Substitutions in a minibinder against a nif11-like leader peptide

The target is a ribosomally synthesized peptide with a nif11-like leader, from Rhizobiaceae.

Target sequence: MADVNDWLDDLIQEIINSPGFHENKAEFRDQAKILIVSGEAQGFTVAQIKEACGGDVERYLLDQQNAMTDVELQRKIDEDP

Starting binder sequence: MNSTDPQIKALLIKVLKFLVEIFIEKGVTGETLRFALIVYKAMAKALENSKSKELRRMLQRFNNARMAAAKGEISEEELIEALRKIIEEGEAN

Modelled complex:
């Protein structure tokens, strides 16, 4: 595993699974802890993981969940006649 | 950066302690069991090329307890105790 960004892209889909739109990044505190230790298991430093997330892992997770909710809502629209 | 077996062991103990705290605080739910599965997969991948029988055994015991709890075969208290035993034995070696 050589690329923290590729690892992050693969893992994020498993971590974010809280449907709806969220406004409070503290809701993702446990997920952030899980993300960090999972990246450490792959040999990345906490600093590398935080940098890949833009400096704030909780904010990154919040933003990714809301973006995924947008994509999921569009998919539901496409499936319902 | 490649992790060594002692570093992987320390991390496994750390994440098991995190999971115990989460299970105590929030209980054994679909969400907390999903966190356990994510950690299991991450540690399994980290151990993919490891020759350590100890680490593989610790991971297997963790996953057995996780699966048993997910199936309702053991209680929340039994899951927490199983994880604590893995931690205790890992720290003793």
């Amino acid at each position: 595993m050589a690329d923290v960004n590729d690892w992050l892209d693969d893992l994020i889909q498993e971590i974010i699974n809280s449907p709806g739109f969220h406004e409070n990044k503290a809701e993702f505190r446990d997920q952030a802890k899980i993300l960090i230790v999972s990246g450490e298991a792959q040999g990345f430093t906490v600093a590398q993981i935080k940098e890949a997330c833009g400096g704030d892992v909780e904010r990154y997770l919040l933003d990714q969940q809301n973006a995924m909710t947008d994509v999921e809502l569009q998919r539901k629209i496409d499936e319902d006649p | 950066m490649n992790s060594t077996d002692p570093q992987i062991k320390a991390l496994l103990i750390k994440v098991l302690k995190f999971l115990v705290e989460i299970f105590i605080e929030k209980g054994v739910t679909g969400e907390t069991l999903r966190f356990a599965l994510i950690v299991y997969k991450a540690m399994a991948k980290a151990l993919e090329n490891s020759k350590s029988k100890e680490l593989r055994r610790m991971l297997q015991r963790f996953n057995n307890a996780r699966m048993a709890a997910a199936k309702g075969e053991i209680s929340e208290e039994e899951l927490i105790e199983a994880l604590r035993k893995i931690i205790e034995e890992g720290e003793a070696n």

All structures and effects on binding described here come from computed models of the complex, not from measurements.

1. Q: The starting binder is the first parent sequence. Its E31 grazes target Q31, and its A46 rests on target A41. What do E31D and A46T do together? A: The pair is predicted to be strongly deleterious, so the parent sequence stays. The mutant cannot be placed reliably on the target, which leaves no contacts to interpret and no way to divide the blame.

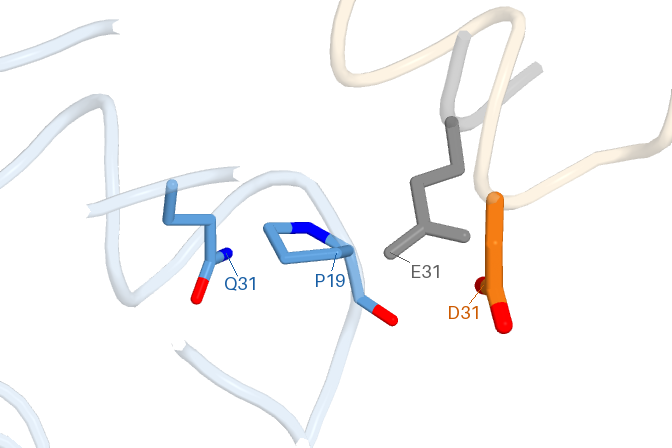
E31D near target P19 and Q31, with the old side chain in gray, the new one in orange and target residues in blue. Each close-up shows one of several predicted models, with close polar atoms joined by dashes; a bond that most other predictions lack is treated as absent in the text.

2. Q: V15, in the binder's first helix, lies against target V37. How does V15A fare? A: This substitution is predicted to be strongly beneficial, and the mutant becomes the parent sequence. A15 still touches target V37, which binder K14 now reaches too. Binder E21 gains a salt bridge to target K33, and binder M43 meets target A41. The smaller side chain probably lets the helices settle closer to the target.

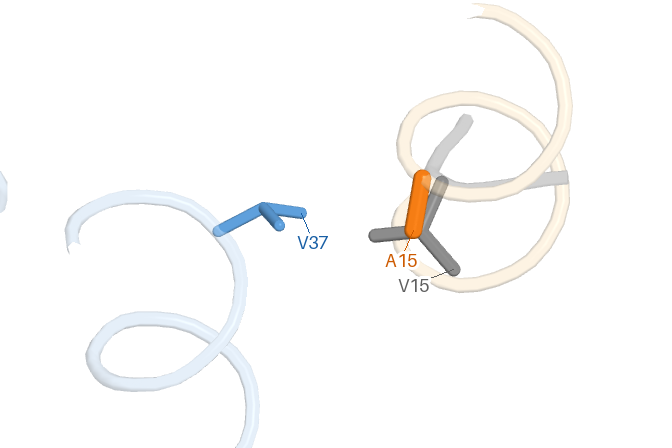
V15A beside target V37.

3. Q: Binder K26 forms a salt bridge with target D30, while binder A46 contacts target A41. What follows from K26R with A46I? A: A strongly deleterious effect is predicted, and neither is kept. Both new residues retain those contacts, but binder K14 and M43 lose target V37 and A41, respectively, and binder A42 loses its backbone hydrogen bond to target Q42. Bulky isoleucine may wedge the surfaces apart, though K26R could contribute.

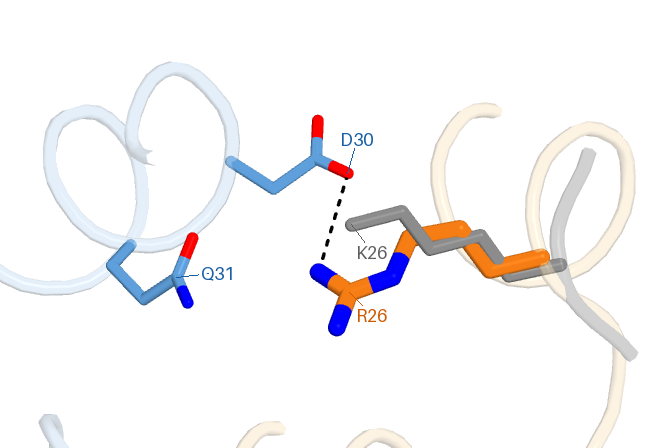
K26R with target D30 and Q31.

4. Q: S3, in a binder loop, skims target E40, A41 and G43, and I38, in the binder's second helix, sits against target E14, I15 and I34. What is the effect of S3N with I38L? A: The mutant is predicted to be neutral and is not carried forward. N3 hydrogen-bonds to the backbone of target E40 and A41, while L38 keeps target E14 and I15 but loses I34. The gain and the loss may cancel.

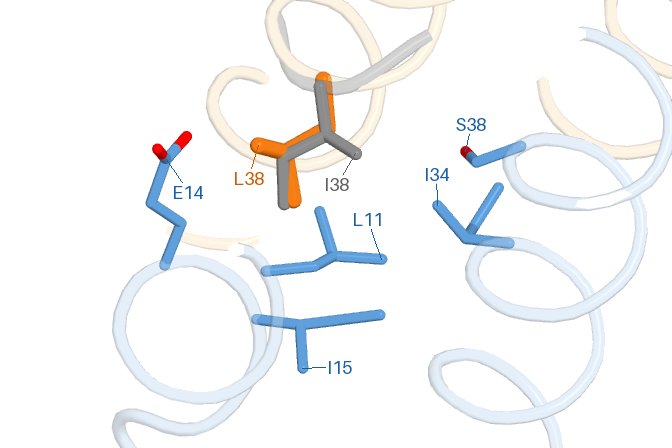
I38L among target L11, E14, I15, I34 and S38.

5. Q: In the parent sequence, A15 touches target V37 and E31 hydrogen-bonds to target Q31. What happens with A15L and E31H? A: They are predicted to be strongly deleterious and are dropped. L15 reaches target I34 as well as V37, while H31 only brushes target N17 and S18. Although binder S3 gains a hydrogen bond, the salt bridges to target E40 and K33 disappear. Renewed bulk at position 15 plausibly displaces the first helix, but its effect is not isolated.

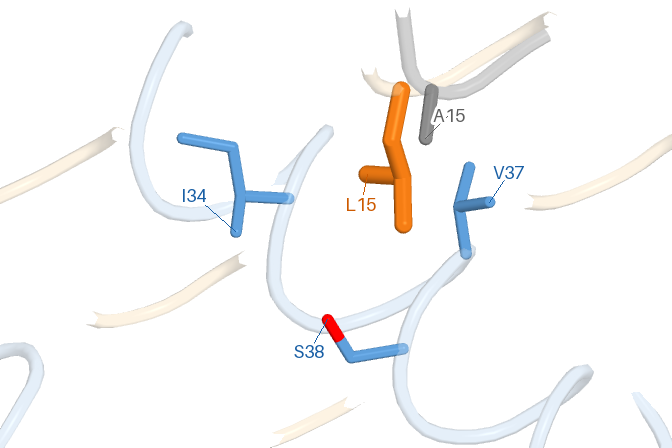
A15L facing target I34, V37 and S38.

6. Q: I22, in the binder's first helix, contacts target D30 and I34. Does the change of isomer in I22L matter? A: It is predicted to be deleterious, so I22 stays. L22 touches only target D30, and binder F18 shifts from target V37 toward D30 and I34. The salt bridge to target K33 and the hydrogen bond to target Q31 are also lost. Isoleucine's shape seems to fit this patch better than leucine's.

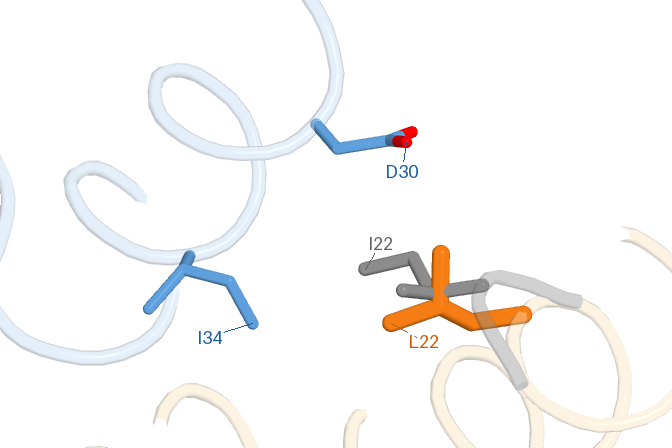
I22L next to target D30 and I34.

7. Q: A46, in the binder's second helix, rests on target A41. What does A46T do alone? A: The prediction is deleterious, and alanine is retained. T46 makes a hydrogen bond to the backbone of target A41, but this apparently does not pay for putting a larger, branched side chain in a tight space.

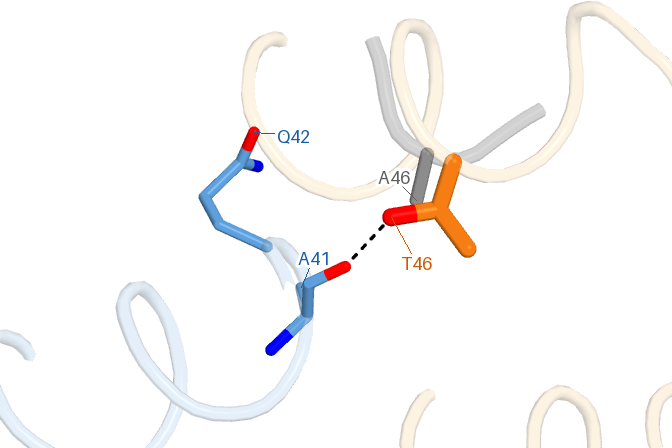
A46T beside target A41 and Q42.

8. Q: E31, in the binder's second helix, hydrogen-bonds to target Q31. How does E31T compare? A: It is predicted to be neutral, and the parent sequence stands. T31 gives up the bond and makes only glancing contact with target N17, in a loop. The bond probably adds little, as is common for polar groups that water can satisfy equally well.

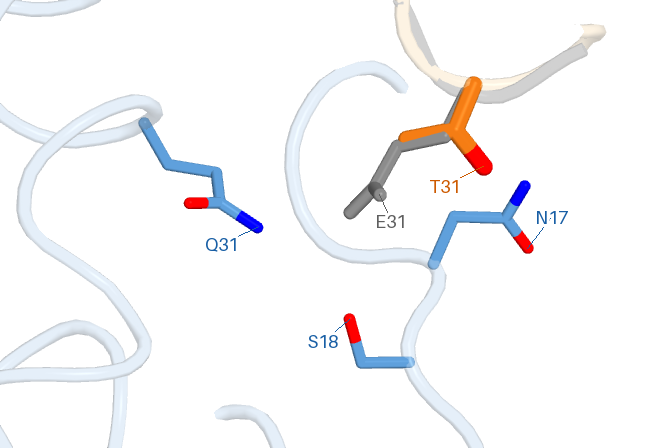
E31T near target N17, S18 and Q31.

9. Q: Binder F18 covers target K33 and V37, and binder M43 touches target A41. What comes of F18E with M43H? A: The predicted effect is neutral, and neither is adopted. E18 keeps only target K33, and H43 stays on target A41. Binder R34 gains a hydrogen bond to the backbone of target I15, while binder E21 loses its salt bridge and A46 its contact with target A41. An aromatic ring at position 18 appears dispensable.

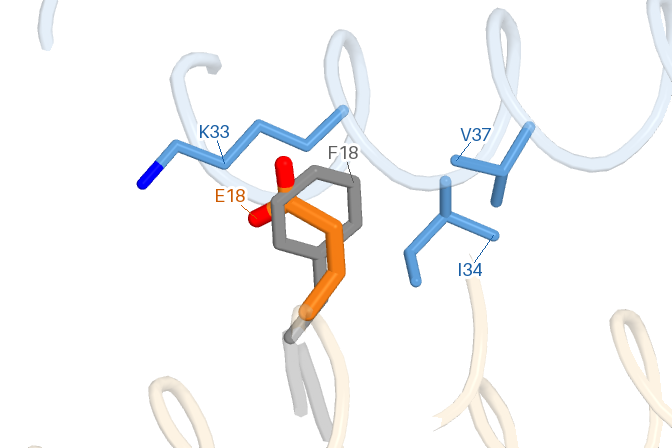
F18E with target K33, I34 and V37.

10. Q: With binder E31 bonded to target Q31 and binder M43 lying on target A41, what do E31N and M43F do? A: This mutant is predicted to be neutral, leaving the parent sequence unchanged. N31 scarcely reaches target N17, F43 maintains the contact with target A41, and the salt bridge from binder E21 to target K33 is lost. Position 43 seems to have room for a ring.

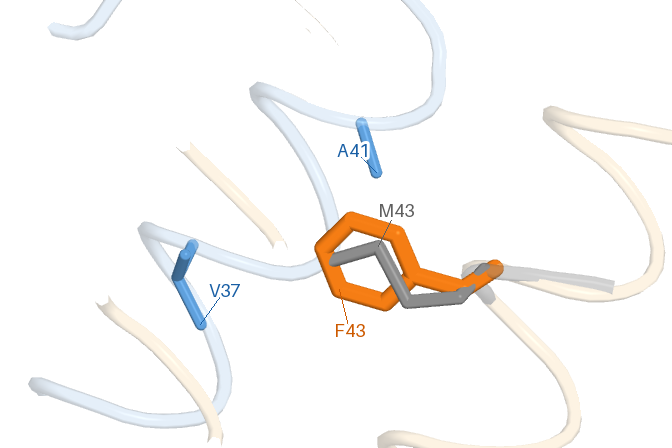
M43F near target V37 and A41.

11. Q: Binder F18 lies on target K33 and V37, and binder F35 on target Q31 and I34. How does F18W with F35L fare? A: A neutral result is predicted, so the pair is set aside. L35 preserves both contacts, suggesting that a smaller hydrophobic side chain suffices there. W18 holds target K33 but not V37, and binder E21 again loses its salt bridge.

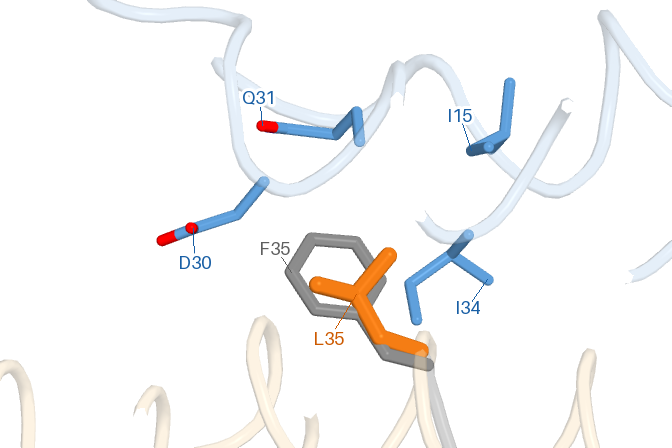
F35L among target I15, D30, Q31 and I34.

12. Q: K45, in the binder's second helix, leans on target Q42. What does K45S change? A: The substitution is predicted to be neutral and is not retained. S45 hydrogen-bonds to the same glutamine, so a short polar contact apparently serves about as well as the packing of lysine's long chain.

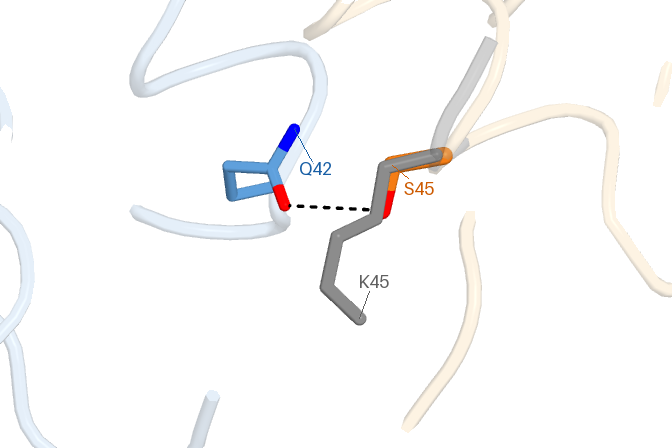
K45S beside target Q42.

13. Q: Binder S3 lightly touches target E40, A41 and G43, and binder L11 nestles against target E40 and A41. What results from S3N with L11R? A: The combination is predicted to be strongly deleterious and is discarded. N3 and R11 hydrogen-bond to the target backbone at A41 and E40, respectively, but binder positions 11, 43 and 46 all stop packing against target A41. Since S3N was part of neutral mutant 4, the likelier cause is a charged arginine disturbing this nonpolar cluster.

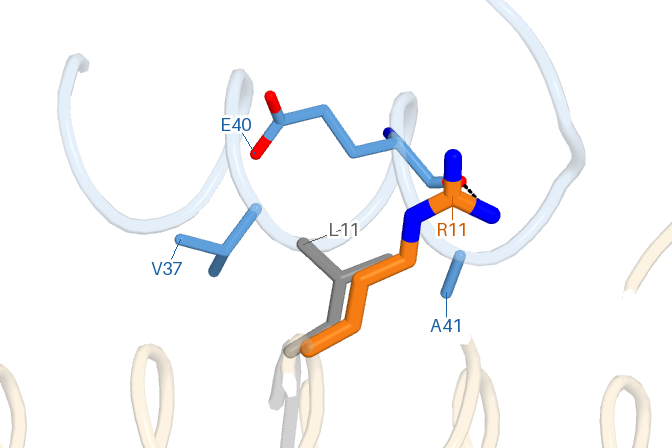
L11R facing target V37, E40 and A41.

14. Q: Binder F35 contacts target Q31 and I34, and binder M43 contacts target A41. What happens when F35L and M43F are combined? A: Together they are predicted to be beneficial, and both enter the parent sequence. L35 and F43 touch the same residues as their predecessors, so the contacts do not explain the gain. Each appeared earlier in a neutral mutant with a different partner, and neither can be credited alone.

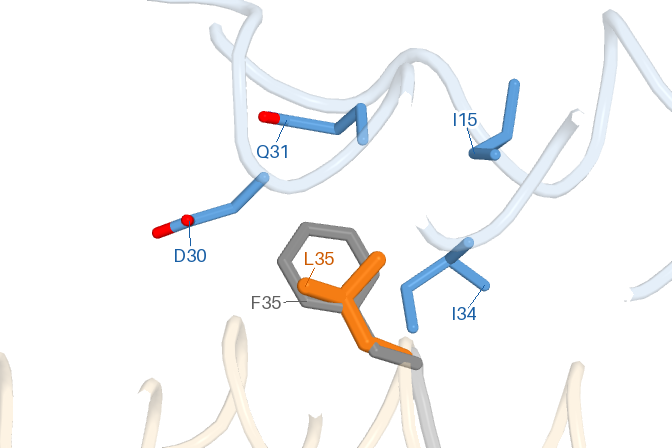
F35L with target I15, D30, Q31 and I34 around it.

15. Q: At the binder's N-terminus, M1 touches target Q42, and S3 now hydrogen-bonds to the backbone of target E40. What do M1S and S3L do? A: A beneficial effect is predicted, making this mutant the parent sequence. S1 hardly touches target Q42 and G43, whereas L3 settles against target A41 and G43. Binder L11 loses a contact with target V37. Added nonpolar cover at the end of the target helix may account for the gain, though the two substitutions are not separated.

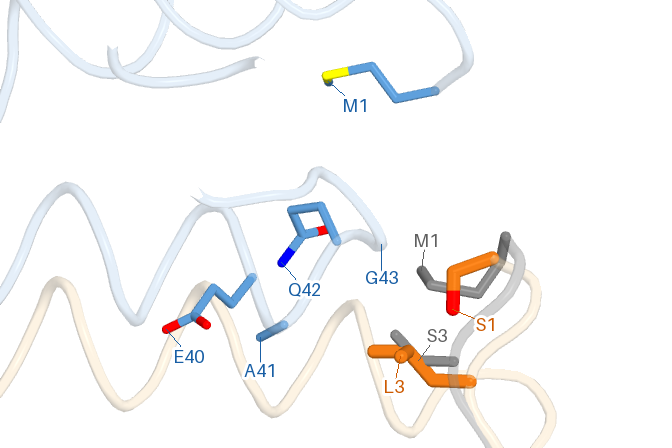
S3L and M1S with target M1, E40, A41, Q42 and G43.

16. Q: Binder F18 spans target K33 and V37, while K85, in the binder's fourth helix, has no consistent contact with the target. How does F18I with K85E compare? A: The pair is predicted to be neutral and is left out. I18 keeps both contacts, E85 still has no steady partner, and binder R34 gains a hydrogen bond to the backbone of target E14. Position 18 again looks tolerant.

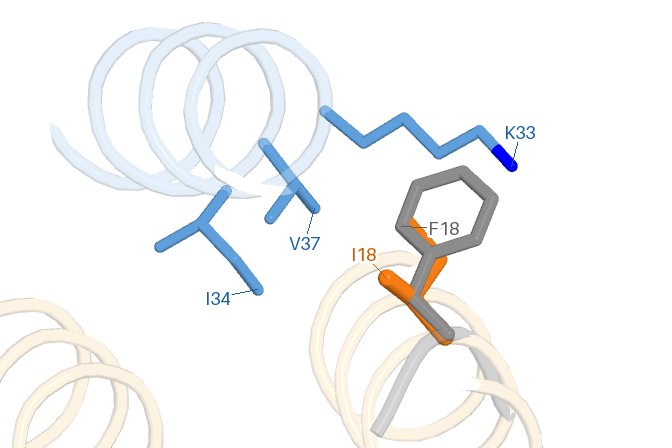
F18I next to target K33, I34 and V37.

17. Q: Binder L11 lies against target E40, and binder A46 against target A41. What is the effect of L11F with A46L? A: It is predicted to be strongly deleterious, and the parent sequence is kept. Both larger residues retain their partners, but binder I38 loses target I34. Crowding may shift the second helix, which would fit the poor predictions for every mutant that enlarges A46, although L11F may share responsibility.

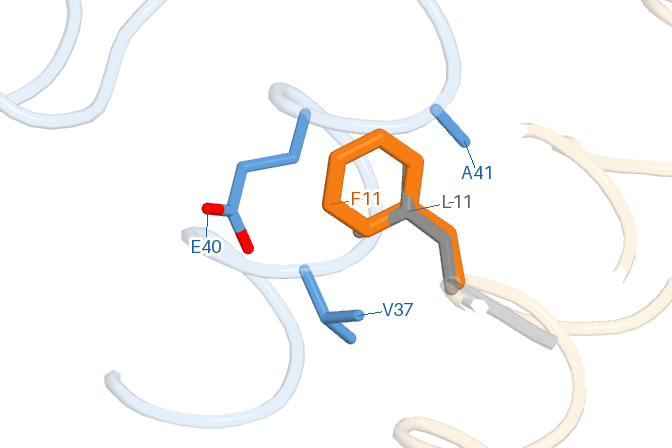
L11F near target V37, E40 and A41.

18. Q: Binder I22 touches target D30 and I34, and binder R34 rests on target N17. What follows from I22V with R34Y? A: The mutant is predicted to be deleterious and goes no further. Y34 lies against target E14 and hydrogen-bonds to its backbone, while binder I38 loses that residue. V22 keeps target D30, but both it and binder L19 lose target I34. As with I22L, thinner packing around target I34 is a plausible cause, though R34Y cannot be excluded.

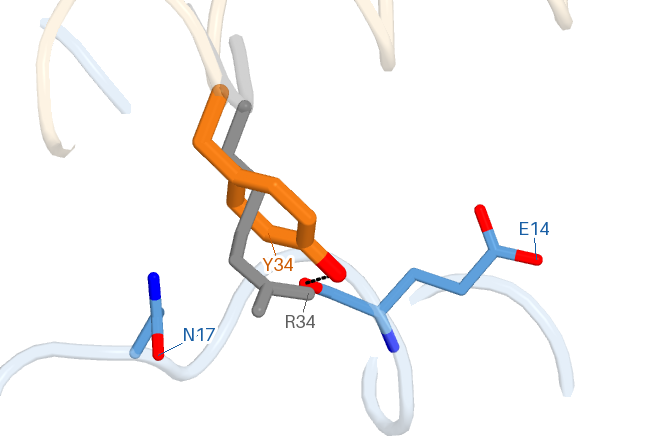
R34Y beside target E14 and N17.

19. Q: Binder A15 meets target V37, and binder E31 hydrogen-bonds to target Q31. How do A15I and E31Y fare? A: They are predicted to be deleterious, and neither is kept. I15 of the binder adds target I34, and binder L11 gains target V37 and A41. Y31 contacts target N17 and hydrogen-bonds to target Q31 and the backbone of target I15. However, binder K14 loses its salt bridge to target E40, and binder L35 loses target Q31 and I34. The added bulk probably makes new contacts at the expense of more useful ones.

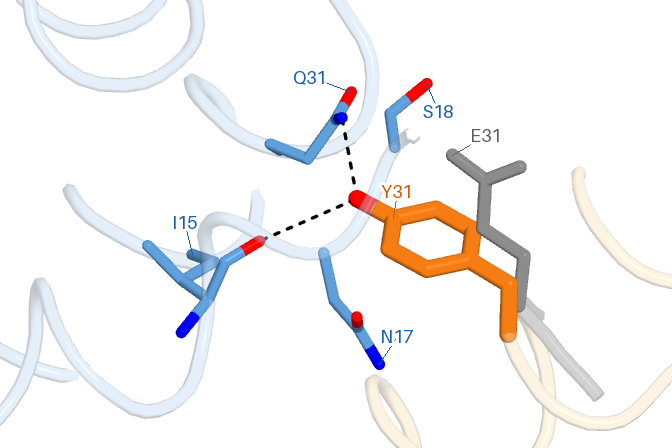
E31Y among target I15, N17, S18 and Q31.

The best design overall is mutant 15, which carries M1S, S3L, V15A, F35L and M43F. Its interface is modelled with confidence, and the substitutions together are predicted to be strongly beneficial relative to the start.

Final binder sequence: SNLTDPQIKALLIKALKFLVEIFIEKGVTGETLRLALIVYKAFAKALENSKSKELRRMLQRFNNARMAAAKGEISEEELIEALRKIIEEGEAN

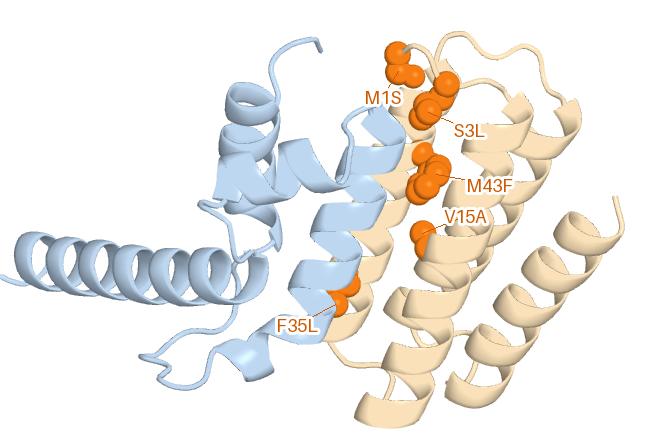
The final complex, with the target in pale blue, the binder in pale orange and side chains that differ from the start as orange spheres.

The predictions favor a binder that lays two helices closely over the target's nonpolar stripe of I34, V37 and A41. Binder L19, I22, L35, I38 and V39 supply aliphatic side chains around target I34, with isoleucine preferred at 22. Alanine suits binder position 15, opposite target V37, and position 46, opposite target A41. Larger hydrophobic residues can approach target A41 from binder positions 3 and 43, although their predicted benefit appears only in paired substitutions. Around this core, binder K14, K26 and K41 supply positive charges for target E40, D30 and E14, respectively.

Binder positions 18 and 45 appear permissive, and position 31 accepts threonine or asparagine. The models argue against enlarging binder A15 or A46 and against reshaping I22, and less certainly against arginine or phenylalanine at binder position 11. Extra hydrogen bonds are not expected to help when they cost the close nonpolar fit or the salt bridges beside it.